# Reshaping a nanobody against Cro protein

A valine on a helix of Cro protein, our target, offers a greasy foothold in a site that also holds polar and charged side chains. We followed a series of nanobody variants modelled against that site. All structures and effects came from computation, not from experiment.

The target: MARSEIEVGELYMILKDRKQLASVMIVQGISQRELAKAAGWKSHSYLGRLLRGEKRTLDGDAALRIAHRLGMPVDMLFLTVVSEKTGSEIRSSDTKRGVA

The starting binder: EVQLVESGGGLVQAGGSLRLSCAASGFTSSDYYVYWYRQAPGKQRVVVASIISGGRTFYSNSVKGRFTISRDNAKNTVYLQMNSLKPEDTAVYYCARVDIYEDGYSVHWGQGTQVTVSS

Backbone model:
Amino acid sequence: MARSEIEVGELYMILKDRKQLASVMIVQGISQRELAKAAGWKSHSYLGRLLRGEKRTLDGDAALRIAHRLGMPVDMLFLTVVSEKTGSEIRSSDTKRGVA
Amino acid sequence: EVQLVESGGGLVQAGGSLRLSCAASGFTSSDYYVYWYRQAPGKQRVVVASIISGGRTFYSNSVKGRFTISRDNAKNTVYLQMNSLKPEDTAVYYCARVDIYEDGYSVHWGQGTQVTVSS
Repeated sequence: MARSEIEVGELYMILKDRKQLASVMIVQGISQRELAKAAGWKSHSYLGRLLRGEKRTLDGDAALRIAHRLGMPVDMLFLTVVSEKTGSEIRSSDTKRGVA
Repeated sequence: EVQLVESGGGLVQAGGSLRLSCAASGFTSSDYYVYWYRQAPGKQRVVVASIISGGRTFYSNSVKGRFTISRDNAKNTVYLQMNSLKPEDTAVYYCARVDIYEDGYSVHWGQGTQVTVSS
């Protein structure tokens, strides 16, 4: 599991509604394991925590990948937030992001 | 078995309005989610609006302020009021419905209705 600290001024995402996430996964027939893989995570543990409401935060790359896999605009699922405090922890992608 | 029928699509000039309906037949739950998806030619099918069982609504930024999702539980119908339509709203619109029960859920999709916005 990759974790990173957020610097002041960095963008991160907050899941708006865990039940909406769960229901759209049902609509799309996507398992937690499959969606976690799309997010760039090696396991579905963090996604489970998001769905149970134990965590709400993630980095923008993971949020964009999740939204894309679900056919959801990122802004419907996630709120973009600029960090005001150093040292907050977020879940980031386990894989290096490629350059287009 | 539950069936969803979309209606209300058609051809309209830019700036115009349409109201889409997603009518469910058969027995359904009072605890449900409805998503309106759209698919433009050559593009991924994406959600533009949703309503959940508590009545809470969500919209993509591309339609916020122009589209309104609502429901009439007596008619078992969810509506999408589309105002200030733009050519980029041209797509096939689909409703998807998840009904939640004590011991599970059911998922249904409509067949789609075409919306064409001419400039």

Each candidate was built from, and compared with, the best design so far, called the template. Numbering runs sequentially along each chain rather than by an antibody scheme.

## Ser50→His

We began in the binder's CDR2, where Ser50 hydrogen-bonded to target Gln20. As long as Ser50→His was included, the binder was predicted to underperform the template. Histidine kept that bond and pressed against the target's Gln20 and Met76, but binder Tyr35 and Phe58 lost their packing with Gln20, suggesting crowding.

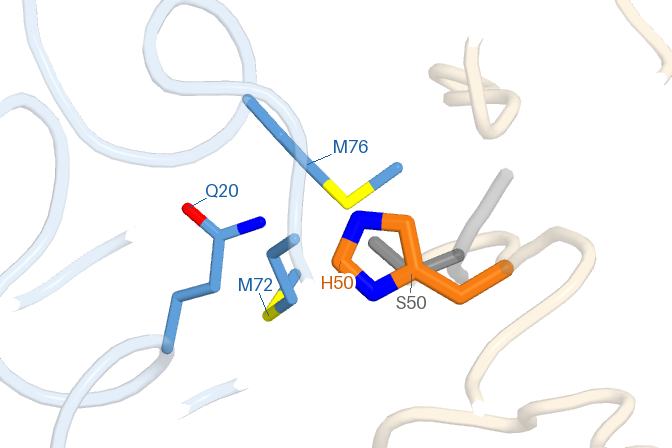
Ser50→His, with the old side chain gray, the new one orange, and target Gln20, Met72 and Met76 blue. Throughout, dashed lines are the polar contacts of just the one model drawn; the discussion ignores those that don't recur across predictions.

## Tyr35→Lys

In CDR1, Tyr35 lay across the target's Gln20, Ser23, Val24 and Val27, hydrogen-bonding to Ser23 and the Gln20 backbone. The Tyr35→Lys mutation was expected to leave the binder far less able to bind. No reliable pose emerged; perhaps a charge suited this partly greasy patch poorly.

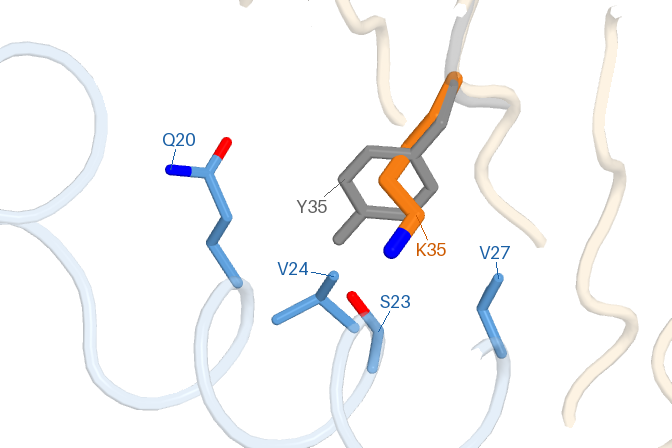
Tyr35→Lys, overlaid on the template's pose, with target Gln20, Ser23, Val24 and Val27.

## Tyr35→Thr

Consider Tyr35→Thr, at the same helix contact, which greatly worsened predicted binding. The binder could not be placed with confidence. Threonine has a hydroxyl, but probably lacked the ring's reach.

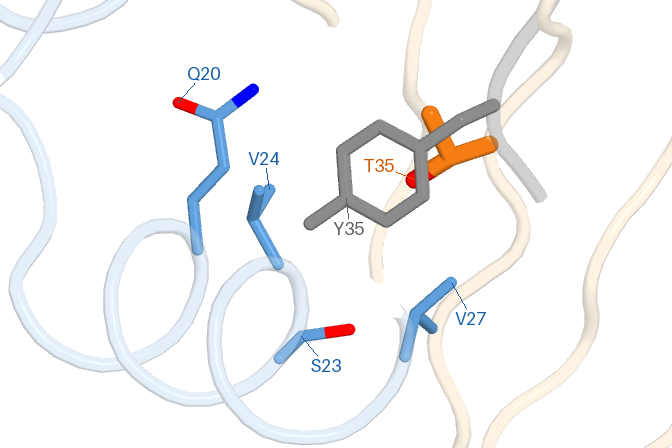
Tyr35→Thr beside target Gln20, Ser23, Val24 and Val27.

## Tyr35→Arg

Tyr35→Arg exchanged that helix-facing ring for a long, positive side chain. For this candidate, the computed strength of binding shrank sharply. Its pose was uncertain, and length alone apparently could not replace tyrosine.

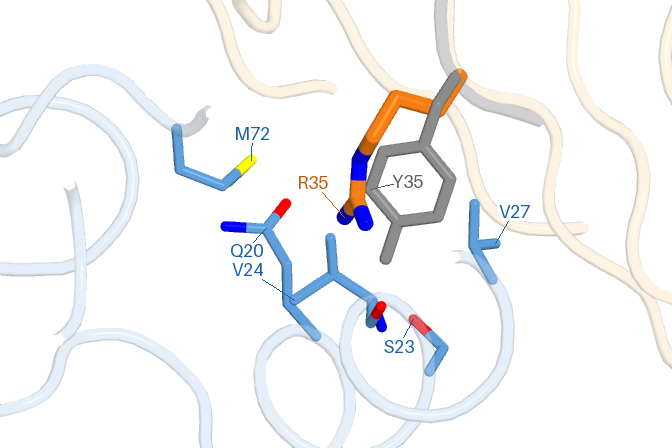
Tyr35→Arg, overlaid on the template's pose, with target Ser23, Val24, Val27 and Met72.

## Tyr59→Trp

Tyr59 in CDR2 only grazed the target's Asp75 and Met76. When Tyr59→Trp was applied, modelled binding stayed about flat. Tryptophan grazed the same residues, so the position was probably too peripheral to matter much.

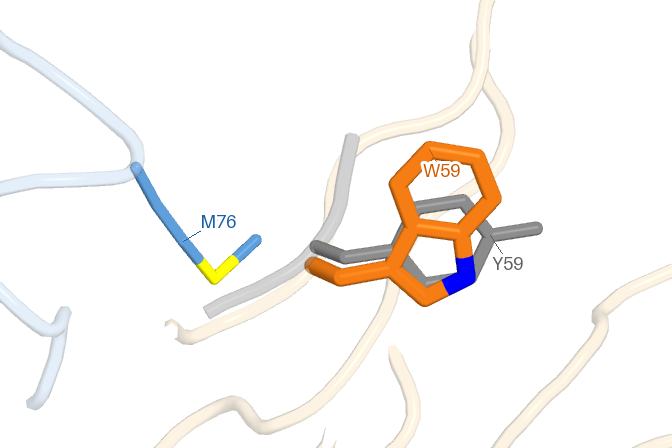
Tyr59→Trp near target Met76.

## Ser50→Trp

Ser50→Trp put a double ring where the binder's serine bonded to target Gln20. With it included, the binder was predicted to fall far behind the template. There was no dependable pose, but together with histidine, the result suggested limited room.

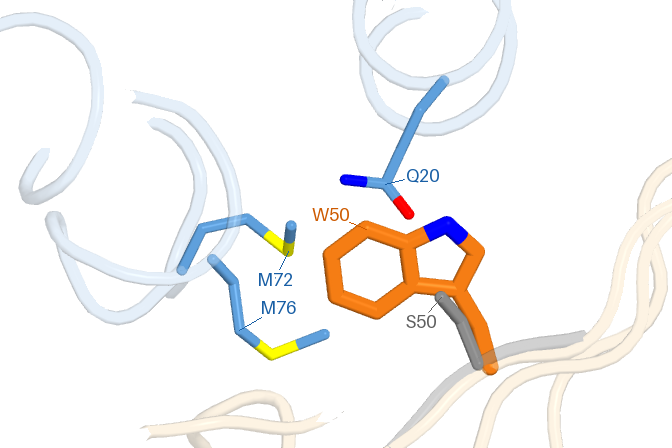
Ser50→Trp, overlaid on the template's pose, with target Gln20, Met72 and Met76.

## Tyr33→Asn

Tyr33 in CDR1 rested against the target's Lys19 and Ser23. Tyr33→Asn was expected to leave the binder about as able to bind. Asparagine hydrogen-bonded to Ser23, perhaps offsetting the lost packing. The starting design remained the template.

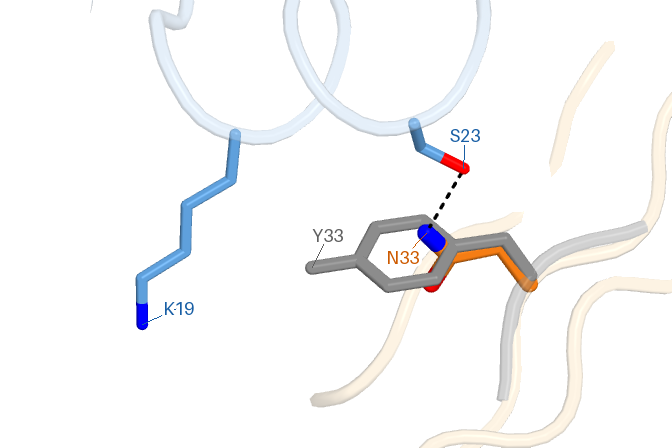
Tyr33→Asn with target Lys19 and Ser23.

## Tyr105→Met

Over in CDR3, Tyr105 leaned on target Ile26. Consider Tyr105→Met, which greatly improved predicted binding and was carried forward. Methionine lay along the target's Lys19, Ala22, Ser23 and Ile26, its flexible, nonpolar chain probably following the helix better than a rigid ring. Elsewhere, binder Tyr33 gained a hydrogen bond to target Asp17, while binder Tyr35 gave up some contacts.

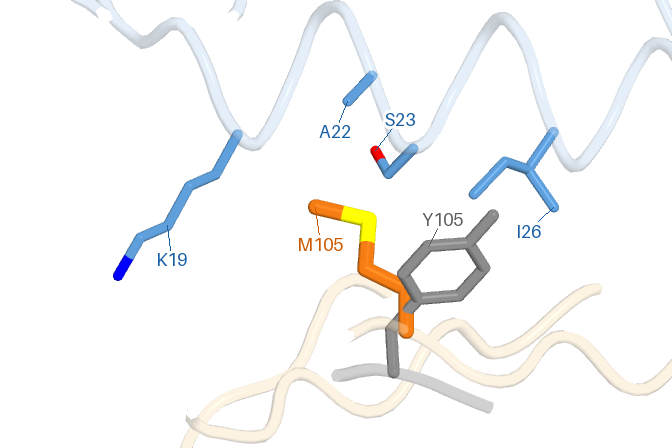
Tyr105→Met, with the old binder overlaid on the new pose, beside target Lys19, Ala22, Ser23 and Ile26.

## Phe58→Ile

In the new template, Phe58 of CDR2 sat against target Met76. For the Phe58→Ile candidate, the computed strength of binding dropped steeply. Isoleucine touched the target's Gln20 and Met76, but the pose shifted and binder Tyr33 lost its bond to target Asp17. The branched side chain may have wedged the binder out of position.

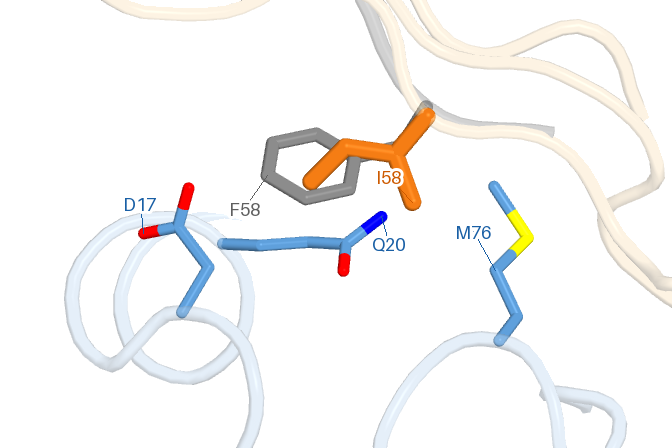
Phe58→Ile, with the old binder overlaid on the new pose, beside target Asp17, Gln20 and Met76.

## Phe58→Gly

Phe58→Gly removed the side chain resting on target Met76 altogether. When it was applied, modelled binding went up, and this candidate became the template. Glycine scarcely reached Met76, but binder Ser50 now did, and binder Tyr35 regained its bond to the target's Gln20 backbone. Removing bulk plausibly let these neighbours settle, although binder Arg56 lost its salt bridge to target Asp17.

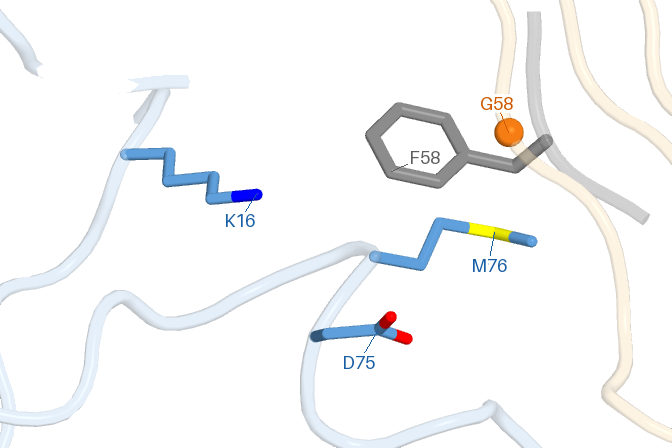
Phe58→Gly with target Lys16, Asp75 and Met76.

## Tyr35→Leu

Binder Tyr35 now contacted the target's Gln20, Ser23 and Val24. As long as Tyr35→Leu was included, the binder was predicted to trail the template badly. Leucine merely brushed the target's Val24, Val27 and Met72. Greasiness was apparently insufficient without tyrosine's reach and hydrogen bonds.

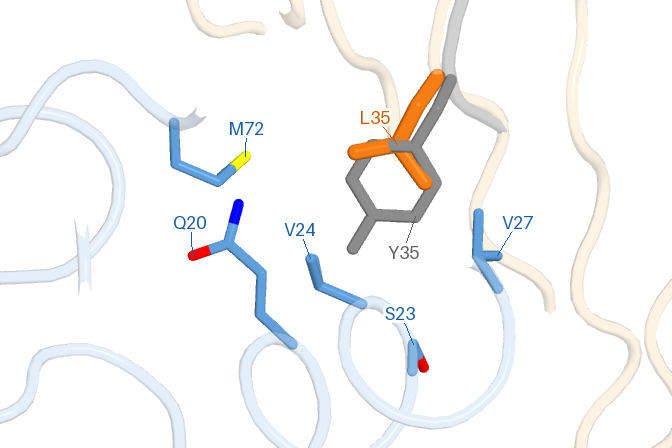
Tyr35→Leu among target Gln20, Ser23, Val24, Val27 and Met72.

## Val98→Leu

Val98 in CDR3 touched target Ser23. The Val98→Leu mutation was expected to leave the binder less able to bind. Leucine also reached target Ile26, but binder Tyr33 lost hold of the target's Asp17 and Lys19. The extra carbon may have cost more next door than it gained.

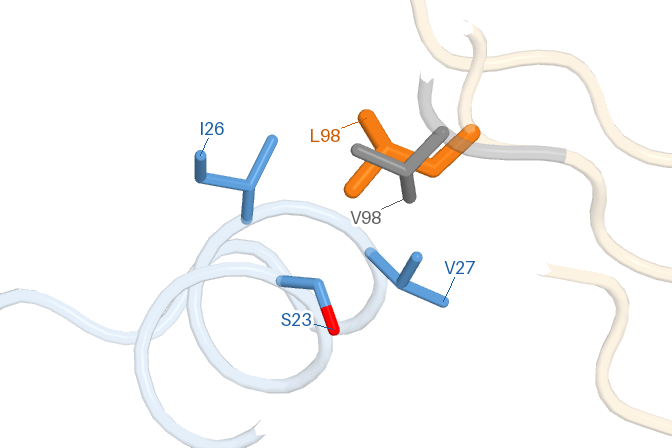
Val98→Leu with target Ser23, Ile26 and Val27.

## Ile52→Thr

Ile52 in CDR2 lay against target Gln20. Consider Ile52→Thr, which improved predicted binding and joined the template. Threonine itself hardly touched the target's Asp17 and Gln20, but salt bridges formed from binder Arg56 to target Asp17 and from binder Asp31 to target Lys19. A smaller, more polar residue may have let those charges meet.

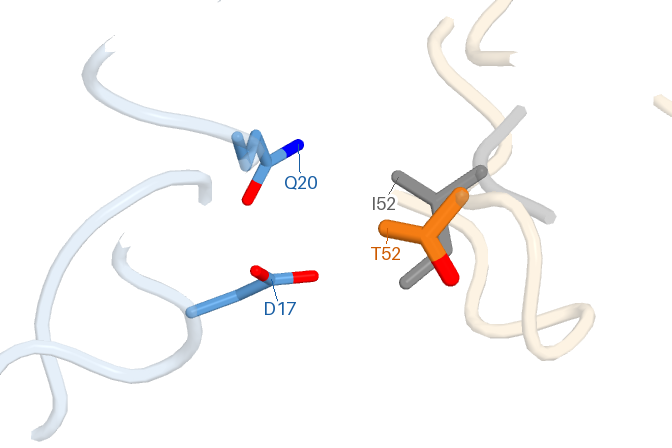
Ile52→Thr near target Asp17 and Gln20.

## Tyr35→Asn

In this template, binder Tyr35 bonded to the target's Ser23 and covered its Val24, Val27 and Met72. For the Tyr35→Asn candidate, the computed strength of binding shrank drastically. Asparagine only skimmed Val24, the pose moved, and binder Tyr37 lost its bond to target Gln28. Polarity without the ring seemed inadequate too.

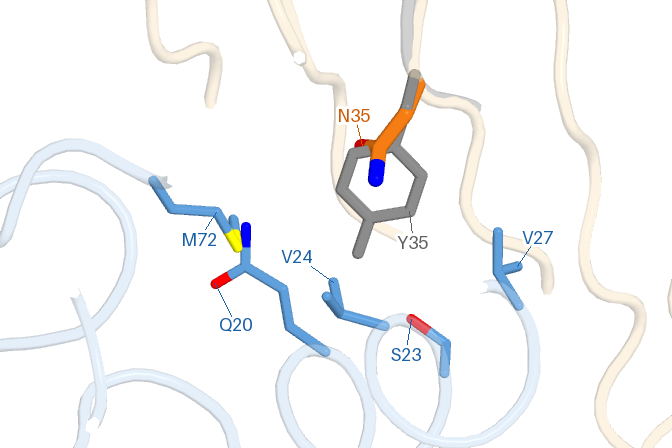
Tyr35→Asn among target Gln20, Ser23, Val24, Val27 and Met72.

## Tyr33→Lys

By now, binder Tyr33 hydrogen-bonded to the target's Asp17 and nestled against it, Lys19 and Gln20. When Tyr33→Lys was applied, modelled binding went far down. Lysine made only glancing contacts, and binder Asp31 lost its salt bridge. Repulsion from target Lys19 could explain why lysine suffered where neutral asparagine had not, though asparagine was tried on an earlier template.

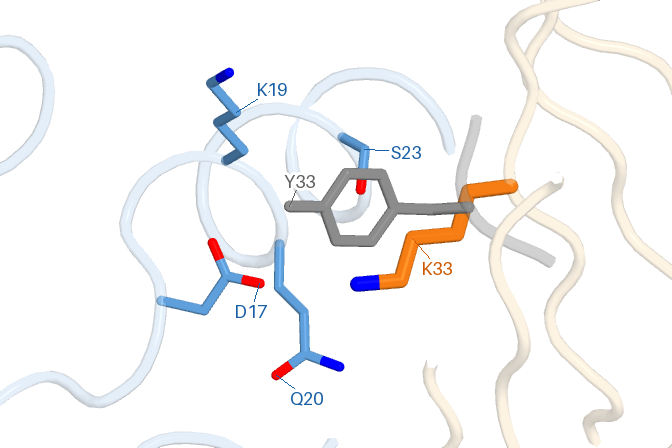
Tyr33→Lys with target Asp17, Lys19, Gln20 and Ser23.

## Arg56→His

Arg56 in CDR2 paired with target Asp17 and hydrogen-bonded to target Gln20, while lying against the target's positive Lys16. With Arg56→His included, the binder was predicted to track the template closely. Histidine made no lasting contact, so relief from repulsion may have balanced the lost bonds. Arginine stayed.

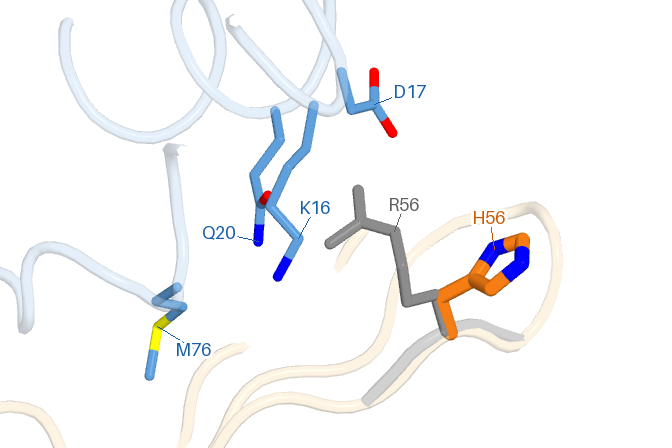
Arg56→His with target Lys16, Asp17, Gln20 and Met76.

## Ile100→Leu

Ile100 in CDR3 rested on target Lys19. Ile100→Leu was expected to leave the binder about equally able to bind, and was not kept. Leucine probably served as a similar nonpolar surface for Lys19, although binder Asp31 lost its salt bridge there.

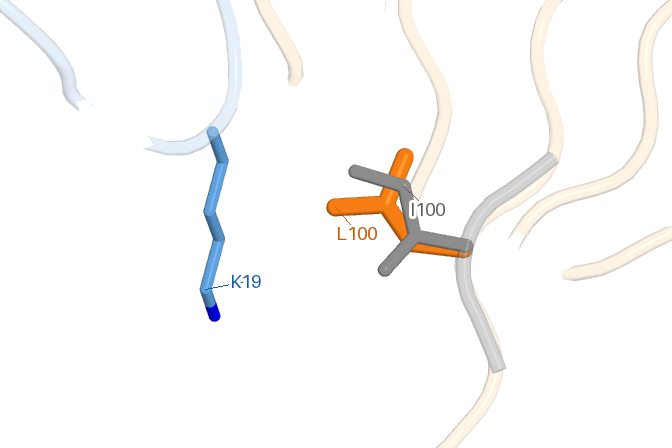
Ile100→Leu beside target Lys19.

## Gly58→Lys

Binder Gly58 was only just within reach of target Met76. Consider Gly58→Lys, which made predicted binding much worse. Lysine hydrogen-bonded to the target's Gln20 and Met76 backbone, yet the binder's Tyr33, Tyr35 and Ser50 lost packing with the target's Asp17, Met72 and Met76, respectively. As with isoleucine, a side chain reaching Gln20 from here seemed to unsettle its neighbours.

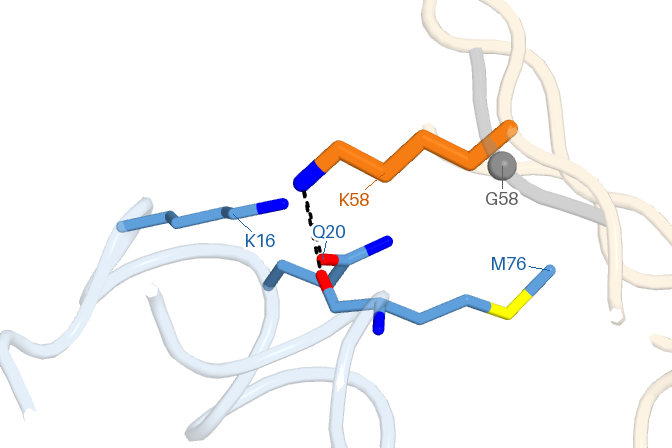
Gly58→Lys with target Lys16, Gln20 and Met76.

## Thr52→His

Binder Thr52 lightly brushed the target's Asp17 and Gln20. For the Thr52→His candidate, the computed strength of binding fell. Histidine found no steady partner, and packing was lost between binder Tyr33 and target Asp17, and between binder Ile100 and target Lys19. Like isoleucine, it may have been too bulky here.

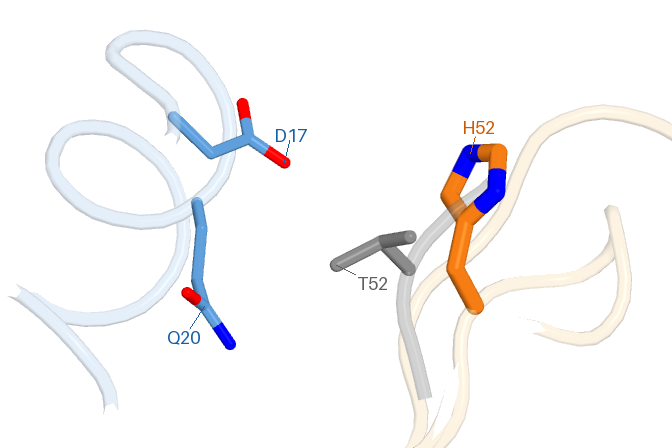
Thr52→His near target Asp17 and Gln20.

## Tyr105→Met, Phe58→Gly and Ile52→Thr together

The best design carried these three mutations. Its interface was modelled with confidence, and it was predicted to bind far better than the start.

Its sequence: EVQLVESGGGLVQAGGSLRLSCAASGFTSSDYYVYWYRQAPGKQRVVVASITSGGRTGYSNSVKGRFTISRDNAKNTVYLQMNSLKPEDTAVYYCARVDIYEDGMSVHWGQGTQVTVSS

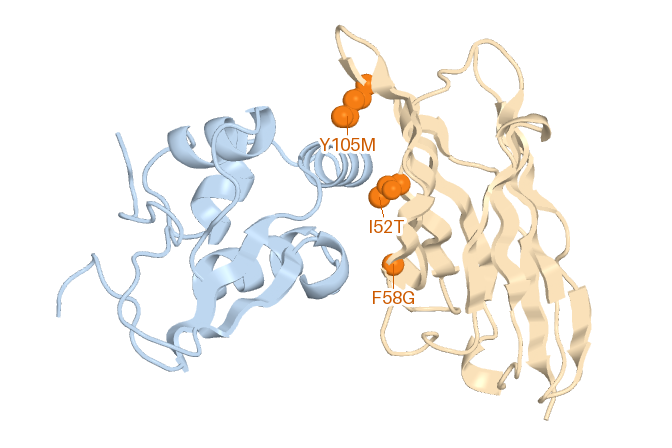
The final complex, with the target pale blue, the binder pale orange, and the side chains that differ from the start as orange spheres.

So what did this target want? The predictions favored a tyrosine at binder position 35, bonding to the target's Ser23 and covering its Val24, Val27 and Met72; every replacement tried fared far worse. They also favored a flexible methionine at 105, lying along the helix. Around these, the binder's Tyr37, Ala96, Val107 and Trp109 enclosed target Val27, the valine we began with.

At the polar end, near the target's Asp17, Lys19 and Gln20, the predictions favored an uncharged residue at binder position 33 and small ones in CDR2: serine at 50, threonine at 52 and glycine at 58. Binder positions 56, 59 and 100 each tolerated the one mutation tried. The things to avoid were positive charge at 33 or 35 and added bulk at 50, 52, 58 or 98, where new contacts often came at a neighbour's expense.